A tyrosine stands out on a strand of our target, a DUF2007 domain-containing protein from Bacteroidota, and shares the binding site with helices bearing both greasy and charged side chains.

Here is the target: MHHKLLYIAATPIEADLIASFLESQSIRTTLEHYQMASVLPVGGDLSIKILVHEAQWERAFELLKTYVQQEKEDN

And here is the starting nanobody: QLQLVESGGGLVQAGGSMRLSCAASGFSDIVYIGWHRQAPGKQRELVAKISLGVTYYDDSVKGRFTISRDNTKNTVYLQMNSLKVEDTAVYYCAARVLTDDGGEEYWGQGTQVTVSS

Computed backbone of the complex, before any changes:
């Protein structure tokens, strides 16, 4: 059984918000980060992969989709 | 069909103020929307964003810039106060949407902000 990519977050704050929400819904998340925009030694932006187990992936995706749509409070 | 359109850039004297606007059309499932900037010879950097109702600011602009979103117009704003020459850059609106392969980023064409001393 493998972990599957759910979302690539642009910052740690975004990743933490999503991971905290999913874990509150009993979805276990794994965060991996990688460098997207630059080569060493000049540095670059850091992106964070949010992974979930494939058995939970569809539920996690539906929860996240609903959360994103319901958090349109600014609209 | 998915578009981010910036407006409001231009020339301003140091210490002045300017407001940028970004109209987002055709988007659903926006996880994040915000502003990046790129000065000549530098990498593009995040300035401010709204992600899932939470605002974020780069330390260099905290206390001077304010990001806000208009609930009725699907528009995000960047109010820039106490502008410095170092704020001179092309400012890009960017949004990230939820997709089933990790998300997708969209970028506007950019608007020039020039701060003169």
């Amino acid at each position: 059984m493998h972990h599957k990519l759910l979302y690539i977050a642009a910052t740690p704050i975004e990743a933490d918000l999503i991971a905290s929400f999913l874990e509150s819904q009993s979805i276990r998340t794994t965060l991996e980060h990688y460098q997207m925009a630059s080569v060493l030694p000049v540095g670059g932006d850091l992106s964070i992969k949010i992974l979930v187990h494939e058995a939970q992936w569809e539920r996690a995706f539906e929860l996240l989709k609903t959360y994103v749509q319901q958090e349109k409070e600014d609209n | 069909q998915l578009q981010l359109v910036e407006s409001g850039g231009g020339l301003v004297q140091a210490g002045g103020s300017m407001r940028l606007s970004c109209a987002a059309s055709g988007f659903s499932d926006i996880v994040y929307i915000g502003w990046h900037r790129q000065a000549p010879g530098k990498q593009r950097e995040l300035v401010a964003k709204i992600s899932l109702g939470v605002t974020y600011y780069d330390d260099s602009v905290k206390g001077r810039f304010t990001i806000s979103r208009d609930n009725t117009k699907n528009t995000v704003y960047l109010q820039m106060n106490s502008l410095k020459v170092e704020d001179t850059a092309v400012y890009y609106c960017a949004a990230r949407v939820l997709t089933d392969d990790g998300g997708e980023e969209y970028w506007g064409q950019g608007t020039q902000v020039t701060v003169s001393s």

Nothing here has been measured: every structure and outcome is a computed prediction. Residues are numbered sequentially along each chain, not by an antibody scheme.

At the outset, the binder's CDR1 loop meets that tyrosine, Tyr7, and the helices. CDR2 pairs its Lys49 with target Glu14, while CDR3 reaches both the strand and target Trp57 and Phe61. Each design is made from the best so far, the current lead.

## Tyrosine at 96

Does R96Y strengthen or weaken the complex? It is predicted to weaken it. In CDR3, Arg96 lies against target Tyr7 and Ile8, hydrogen-bonding to the former and to the latter's backbone. A rigid ring probably cannot copy that flexible reach, though the variant has no reliable pose to inspect.

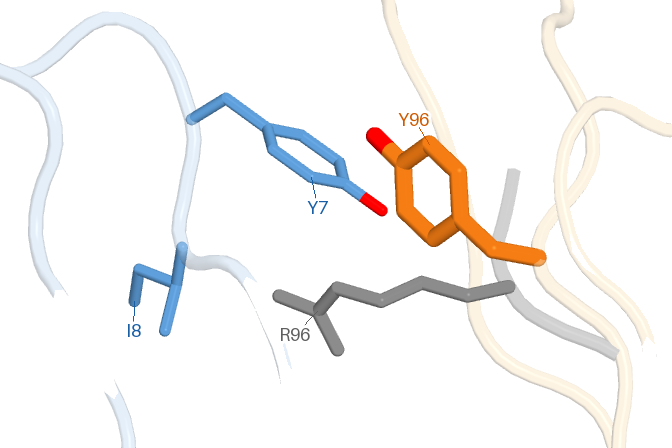
R96Y laid onto the earlier pose, with the old side chain gray, the new one orange, and target Tyr7 and Ile8 blue. In every panel, a dashed line is a polar contact in that particular model; some don't hold up in repeat predictions, and the text doesn't count them.

## Isoleucine at 102

Would G102I help or hurt the interaction? Hurt, and badly, the prediction says. Gly102 in CDR3 makes a backbone-to-backbone hydrogen bond with target Ile8. With isoleucine, the binder cannot be placed with confidence, perhaps because a branched side chain hinders so close an approach.

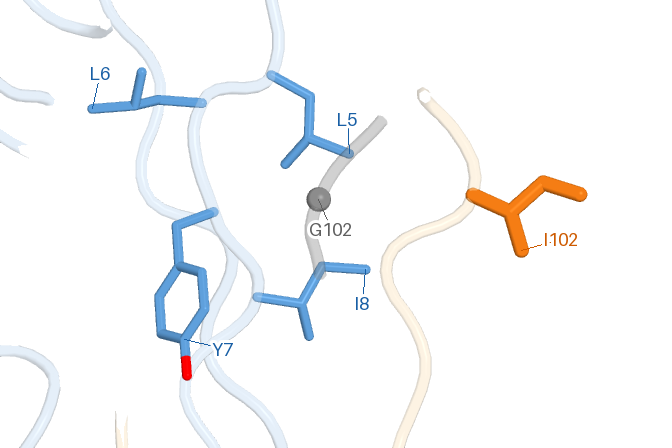
G102I laid onto the earlier pose, beside target Leu5, Leu6, Tyr7 and Ile8.

## Valine at 30

Is the nanobody a worse binder after I30V? No, its predicted binding is about the same, and the swap is not kept. Either side chain only grazes target Val68 from CDR1, so trimming a carbon has little to disturb.

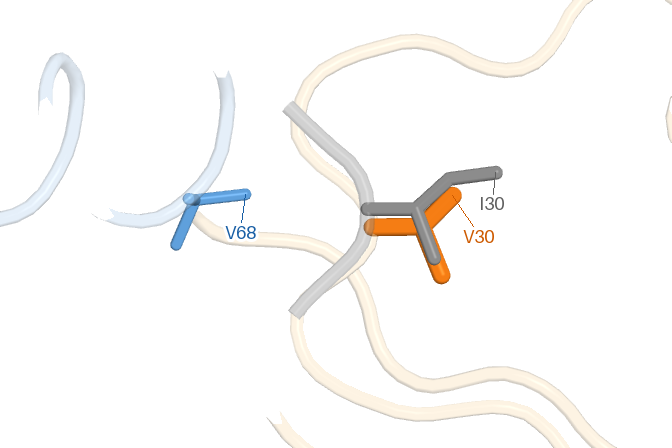
I30V beside target Val68.

## Isoleucine at 56

If the Y56I variant were made, would it lose grip? No, its grip is expected to tighten, and it becomes the current lead. Tyr56 in CDR2 merely brushes target Ile13, and isoleucine makes no lasting contact in this design. The contacts leave the gain unexplained.

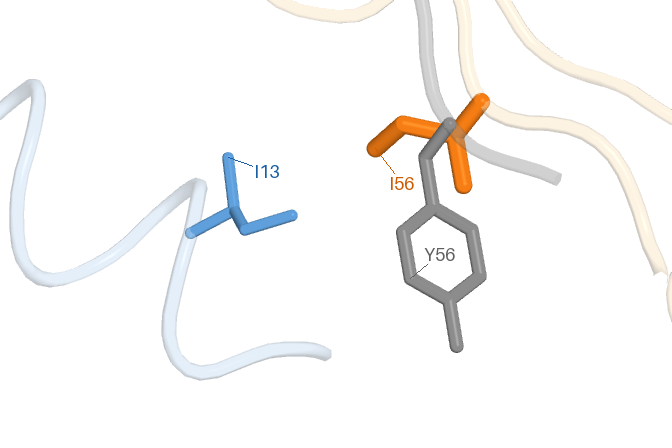
Y56I beside target Ile13.

## Positions 32 and 51

Does the Y32F+S51G variant hold on as well as before? Yes, and even better in the model, so both swaps carry forward.

In CDR1, Tyr32 only skims target Ala10 and Glu14, whereas Phe32, lacking the hydroxyl, rests against Glu14. In CDR2, Gly51 gives up serine's hydrogen bond to that glutamate. Elsewhere, binder Val31 gains target Val68, binder Leu52 leaves target Leu17, and binder Arg96 loses its hydrogen bond to target Tyr7. Snugger packing may outweigh the lost bonds, but neither swap can take the credit alone.

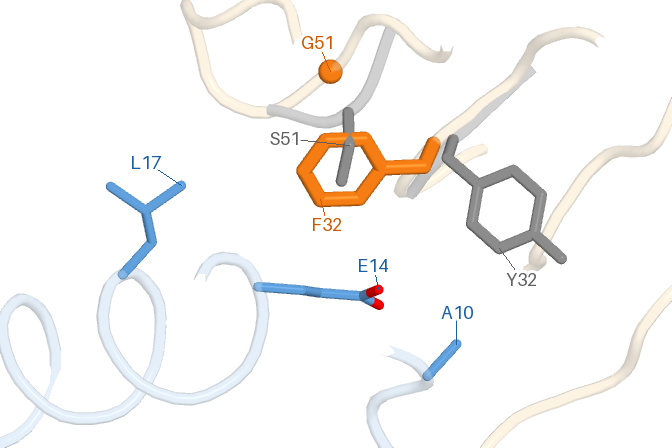
Y32F+S51G with target Ala10, Glu14 and Leu17.

## Positions 31 and 53

Does V31Y+G53N strengthen or weaken the complex? It greatly weakens the modelled complex, leaving no trustworthy pose. In the current lead, CDR1's Val31 nestles against target Tyr7 and Val68, and CDR2's Gly53 hydrogen-bonds through its backbone to target Glu71. Both swaps add bulk at close quarters, and either could be responsible.

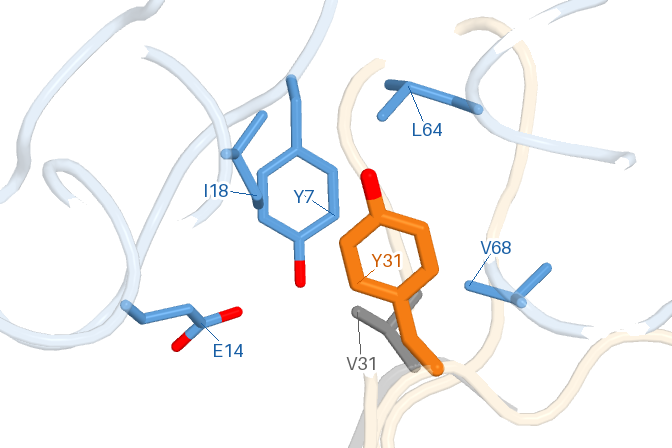
V31Y among target Tyr7, Glu14, Ile18, Leu64 and Val68.

## Positions 100 and 102

Would D100V+G102W help or hurt? It hurts predicted binding. In CDR3, Val100 leans on target Trp57 and Phe61 just as aspartate does. Trp102 keeps the backbone bond to target Ile8, adds a hydrogen bond to the backbone of target Leu5, and spreads along the strand between them. These richer contacts do not explain the loss, which reminds us that touching more need not mean fitting better.

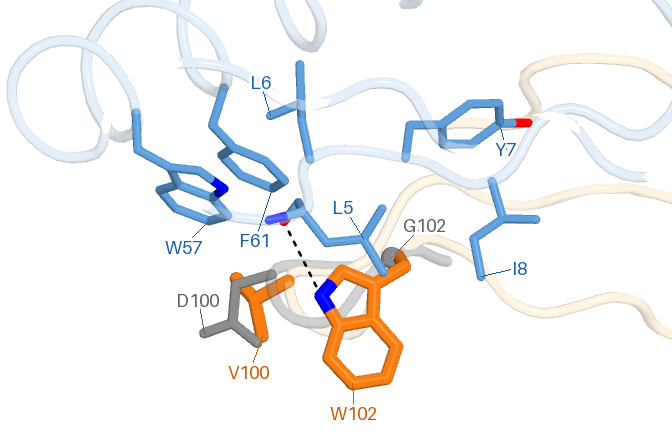
D100V+G102W with target Leu5 through Ile8, Trp57 and Phe61.

## Glycine at 96

Is the nanobody a worse binder after R96G? No, it is predicted to bind better, and this design becomes the current lead.

Arginine's packing against target Tyr7 and its bond to the Ile8 backbone give way to a faint touch on Tyr7, and the binder shifts. Its Val31 now reaches target Ile18, and its Phe32 reaches Leu17 and Ile18. In exchange, binder Leu52 leaves target Val68, binder Asp100 leaves target Phe61, and binder Gly102 loses its bond to Ile8. Removing the long side chain plausibly lets CDR1 settle onto the greasy face of the helix.

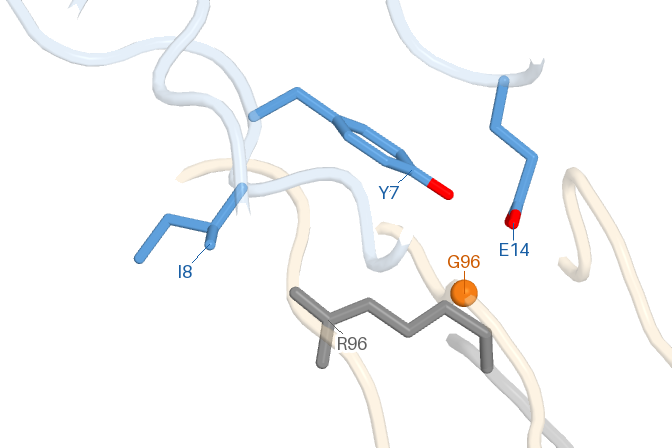
R96G with target Tyr7, Ile8 and Glu14.

## Arginine at 51

If we made G51R, would the binder lose grip? Yes, its computed grip loosens sharply, and no convincing pose remains. Gly51 hardly touches target Glu71, but light contact need not mean spare room. A long, charged side chain probably does not fit at this part of CDR2.

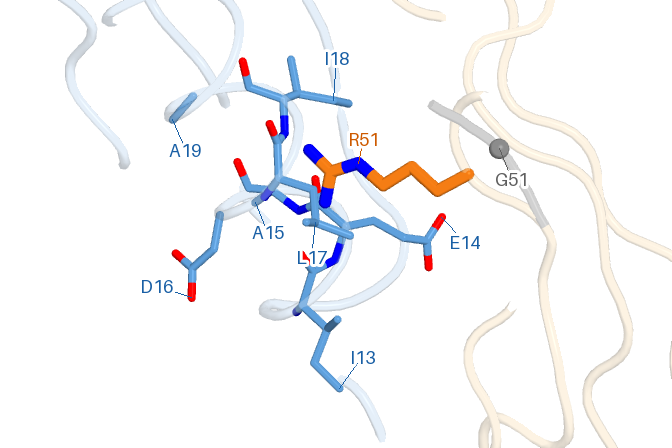
G51R laid onto the earlier pose, beside target Ile13 through Ala19.

## Glutamate at 103

Does the G103E variant still hold on as well? No, it is predicted to hold far less well. Gly103 in CDR3 hydrogen-bonds backbone to backbone with target Leu6 and Ile8, as neighbouring strands do. Glutamate leaves the pose uncertain, suggesting that a side chain disrupts this pairing.

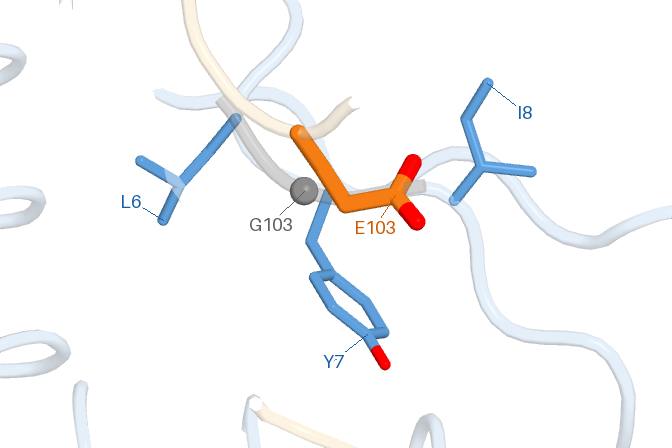
G103E with target Leu6, Tyr7 and Ile8.

## Proline at 104

Does E104P strengthen or weaken the complex? It weakens it in the model. Either residue at this CDR3 position just brushes target Ile8, but neighbouring Gly103 loses its bond to target Leu6, and binder Val31 loses target Val68. Proline restricts the backbone and may pull its neighbour out of line.

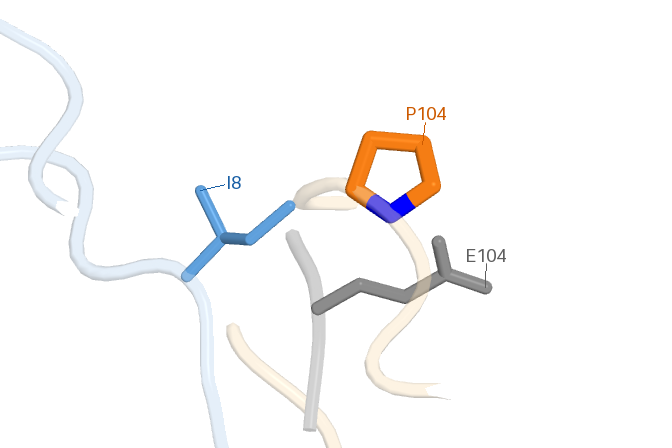
E104P beside target Ile8.

## Positions 28 and 32

Would S28W+F32W help or hurt the interaction? It is predicted to hurt severely, with no dependable pose. In the current lead's CDR1, Ser28 bonds through its backbone to target Lys72, while Phe32 fits against target Glu14, Leu17 and Ile18. Tryptophan may overfill that space, although we cannot separate the two swaps.

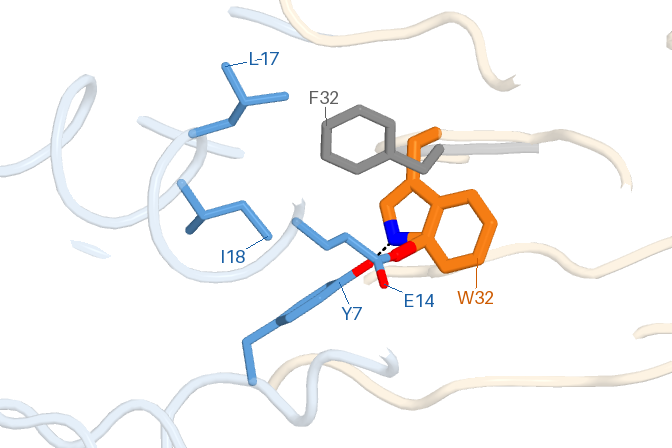
F32W among target Tyr7, Glu14, Leu17 and Ile18.

## Positions 32 and 100

Is the binder worse after F32H+D100Y? Yes, its predicted binding is far worse, and its placement is unresolved. Histidine puts a polar ring where Phe32 meets the target's greasy Leu17 and Ile18, and tyrosine adds bulk where Asp100 only grazes target Trp57. The first seems a poor chemical match, but either could do the damage.

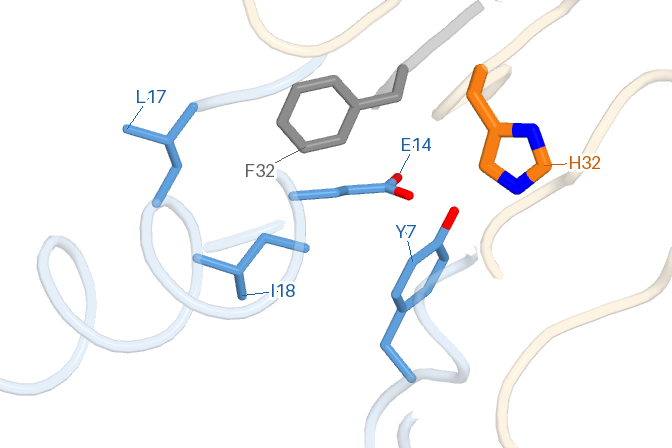
F32H among target Tyr7, Glu14, Leu17 and Ile18.

## Asparagine at 29

Would a D29N variant lose grip? No, its expected grip stays about the same, and the current lead stands. In CDR1, Asn29 keeps the hydrogen bond to target Gln69 but stops leaning on Lys65. Binder Ser28 loses its bond to target Lys72, while framework Arg44 gains a salt bridge to target Asp45. The negative charge at 29 appears dispensable.

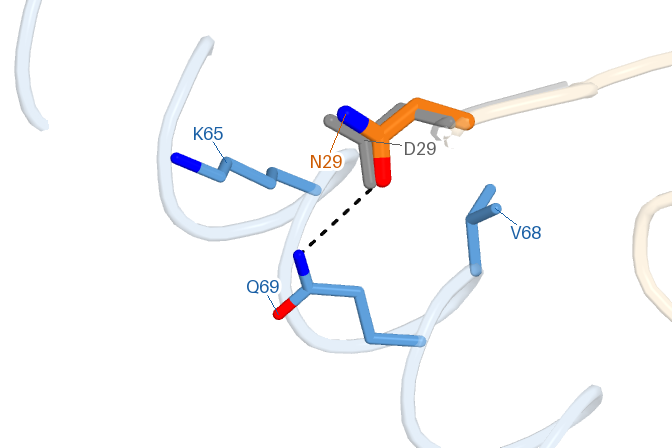
D29N with target Lys65, Val68 and Gln69.

## Threonine at 28

Does the S28T variant hold on as well as before? Yes, about as well by prediction, though it is not carried forward. The hydrogen bond from this CDR1 position to target Lys72 survives, presumably because it uses the backbone, which serine and threonine share.

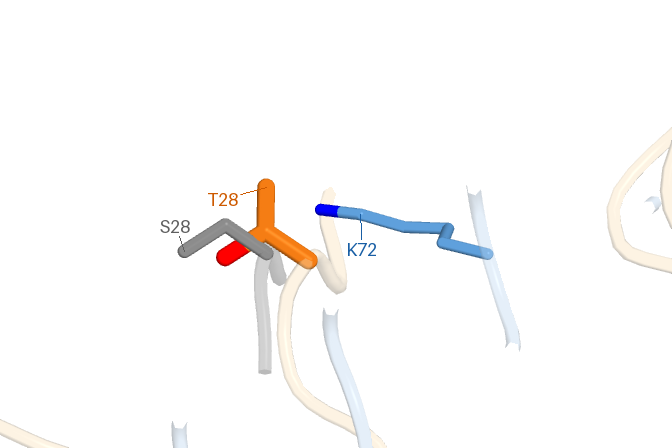
S28T beside target Lys72.

## Histidine at 96

Does G96H strengthen or weaken the complex? It weakens the computed complex. Unlike glycine, histidine presses against target Tyr7 and hydrogen-bonds to it and to the Ile8 backbone. The pose shifts, returning binder Leu52 to target Val68 and binder Asp100 to target Trp57 and Phe61. But CDR1's Val31 and Phe32 both lose target Ile18, and Phe32 also loses Leu17. That hydrophobic packing seems worth more than the new bonds.

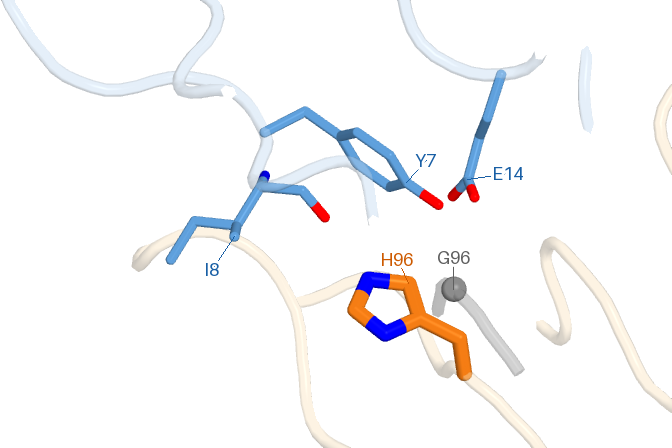
G96H with target Tyr7, Ile8 and Glu14.

## Valine at 56

Would I56V help or hurt? Neither, really, in the prediction, so isoleucine stays. In the current lead, Ile56 rests on target Ile13 and Leu17, while the shorter valine reaches only Ile13. Binder Val31 also loses target Ile18, and binder Leu52 its backbone bond to target Glu71. The contacts do not show why these losses cost so little.

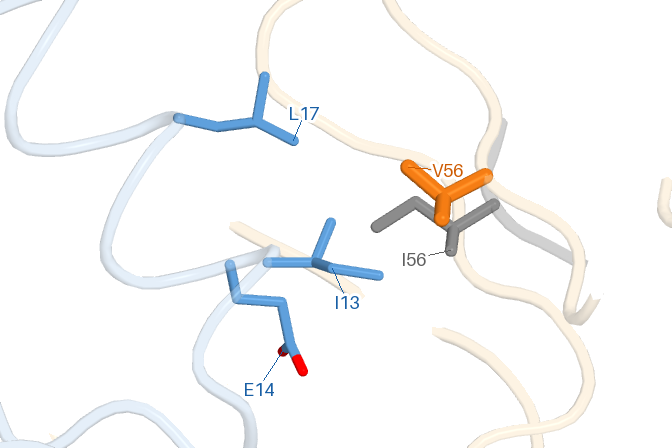
I56V with target Ile13, Glu14 and Leu17.

## Valine at 103

Is the nanobody a worse binder after G103V? Yes, it is predicted to bind much worse. Glycine's backbone pairing with target Leu6 and Ile8 gives way to an uncertain pose. Since greasy valine and charged glutamate both fare badly, the likely need is for glycine's small size or flexibility.

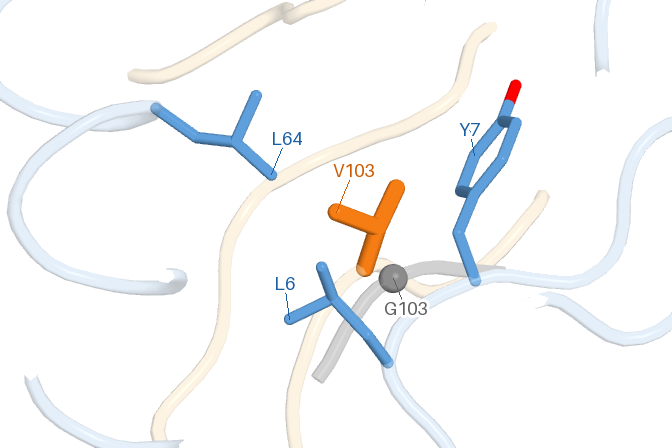
G103V with target Leu6, Tyr7 and Leu64.

## Positions 52 and 96

If L52R+G96R were made, would it lose grip? Yes, its modelled grip loosens greatly. In CDR2, Arg52 keeps contact with target Tyr67 and Glu71 but abandons leucine's packing on Leu17 and Ile18. Arg96 regains target Tyr7 and the Ile8 backbone, and other CDR3 contacts return as the pose shifts. Meanwhile, binder Val31 and Phe32 lose target Ile18, and binder Ile56 loses Leu17. Retreat from that greasy patch probably explains the loss, and both swaps may contribute.

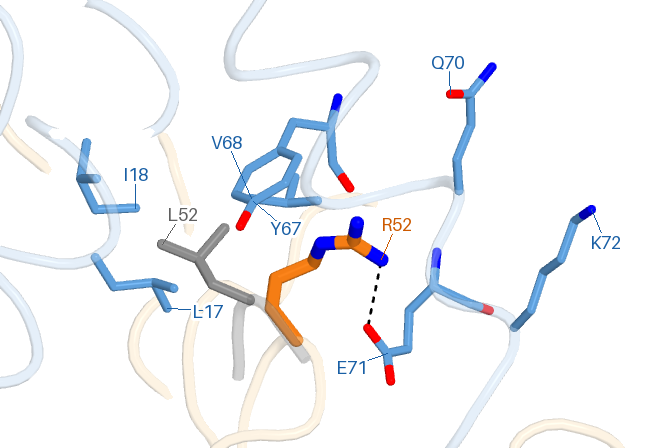
L52R with target Leu17, Ile18, Tyr67, Val68 and Gln70 through Lys72.

## What the target wants

The best design of the series carries Y32F+S51G+Y56I+R96G and is predicted to bind far better than the start, with a confidently modelled interface.

Its sequence is: QLQLVESGGGLVQAGGSMRLSCAASGFSDIVFIGWHRQAPGKQRELVAKIGLGVTIYDDSVKGRFTISRDNTKNTVYLQMNSLKVEDTAVYYCAAGVLTDDGGEEYWGQGTQVTVSS

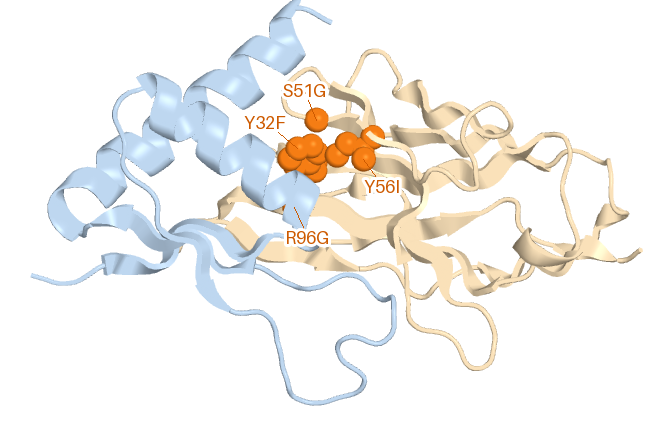
The final complex, with the target pale blue, the binder pale orange, and side chains that differ from the start as orange spheres.

So what should a binder offer? The predictions favor hydrophobic cover for target Leu17 and Ile18, supplied by binder Val31, Phe32 and Leu52, with isoleucine or valine at 56 beside target Ile13. They favor glycine at binder 103, paired with the target's strand, and at 96, where it appears to let CDR1 settle against the helix. Position 51 is best kept small.

Binder Lys49 forms a salt bridge with target Glu14, and binder Leu98 sits among target Tyr7, Phe61, Leu64 and Lys65, though no swap tests either. Conservative changes at binder 28, 29 and 30 make little predicted difference.

The predictions disfavor bulk at binder 102 and proline at 104. Less certainly, since the swaps come in pairs, they also disfavor larger residues at 31 and 53, tryptophan or histidine at 32, and arginine at 52. Above all, they favor keeping the greasy helix covered and the backbone paired over collecting extra side-chain hydrogen bonds.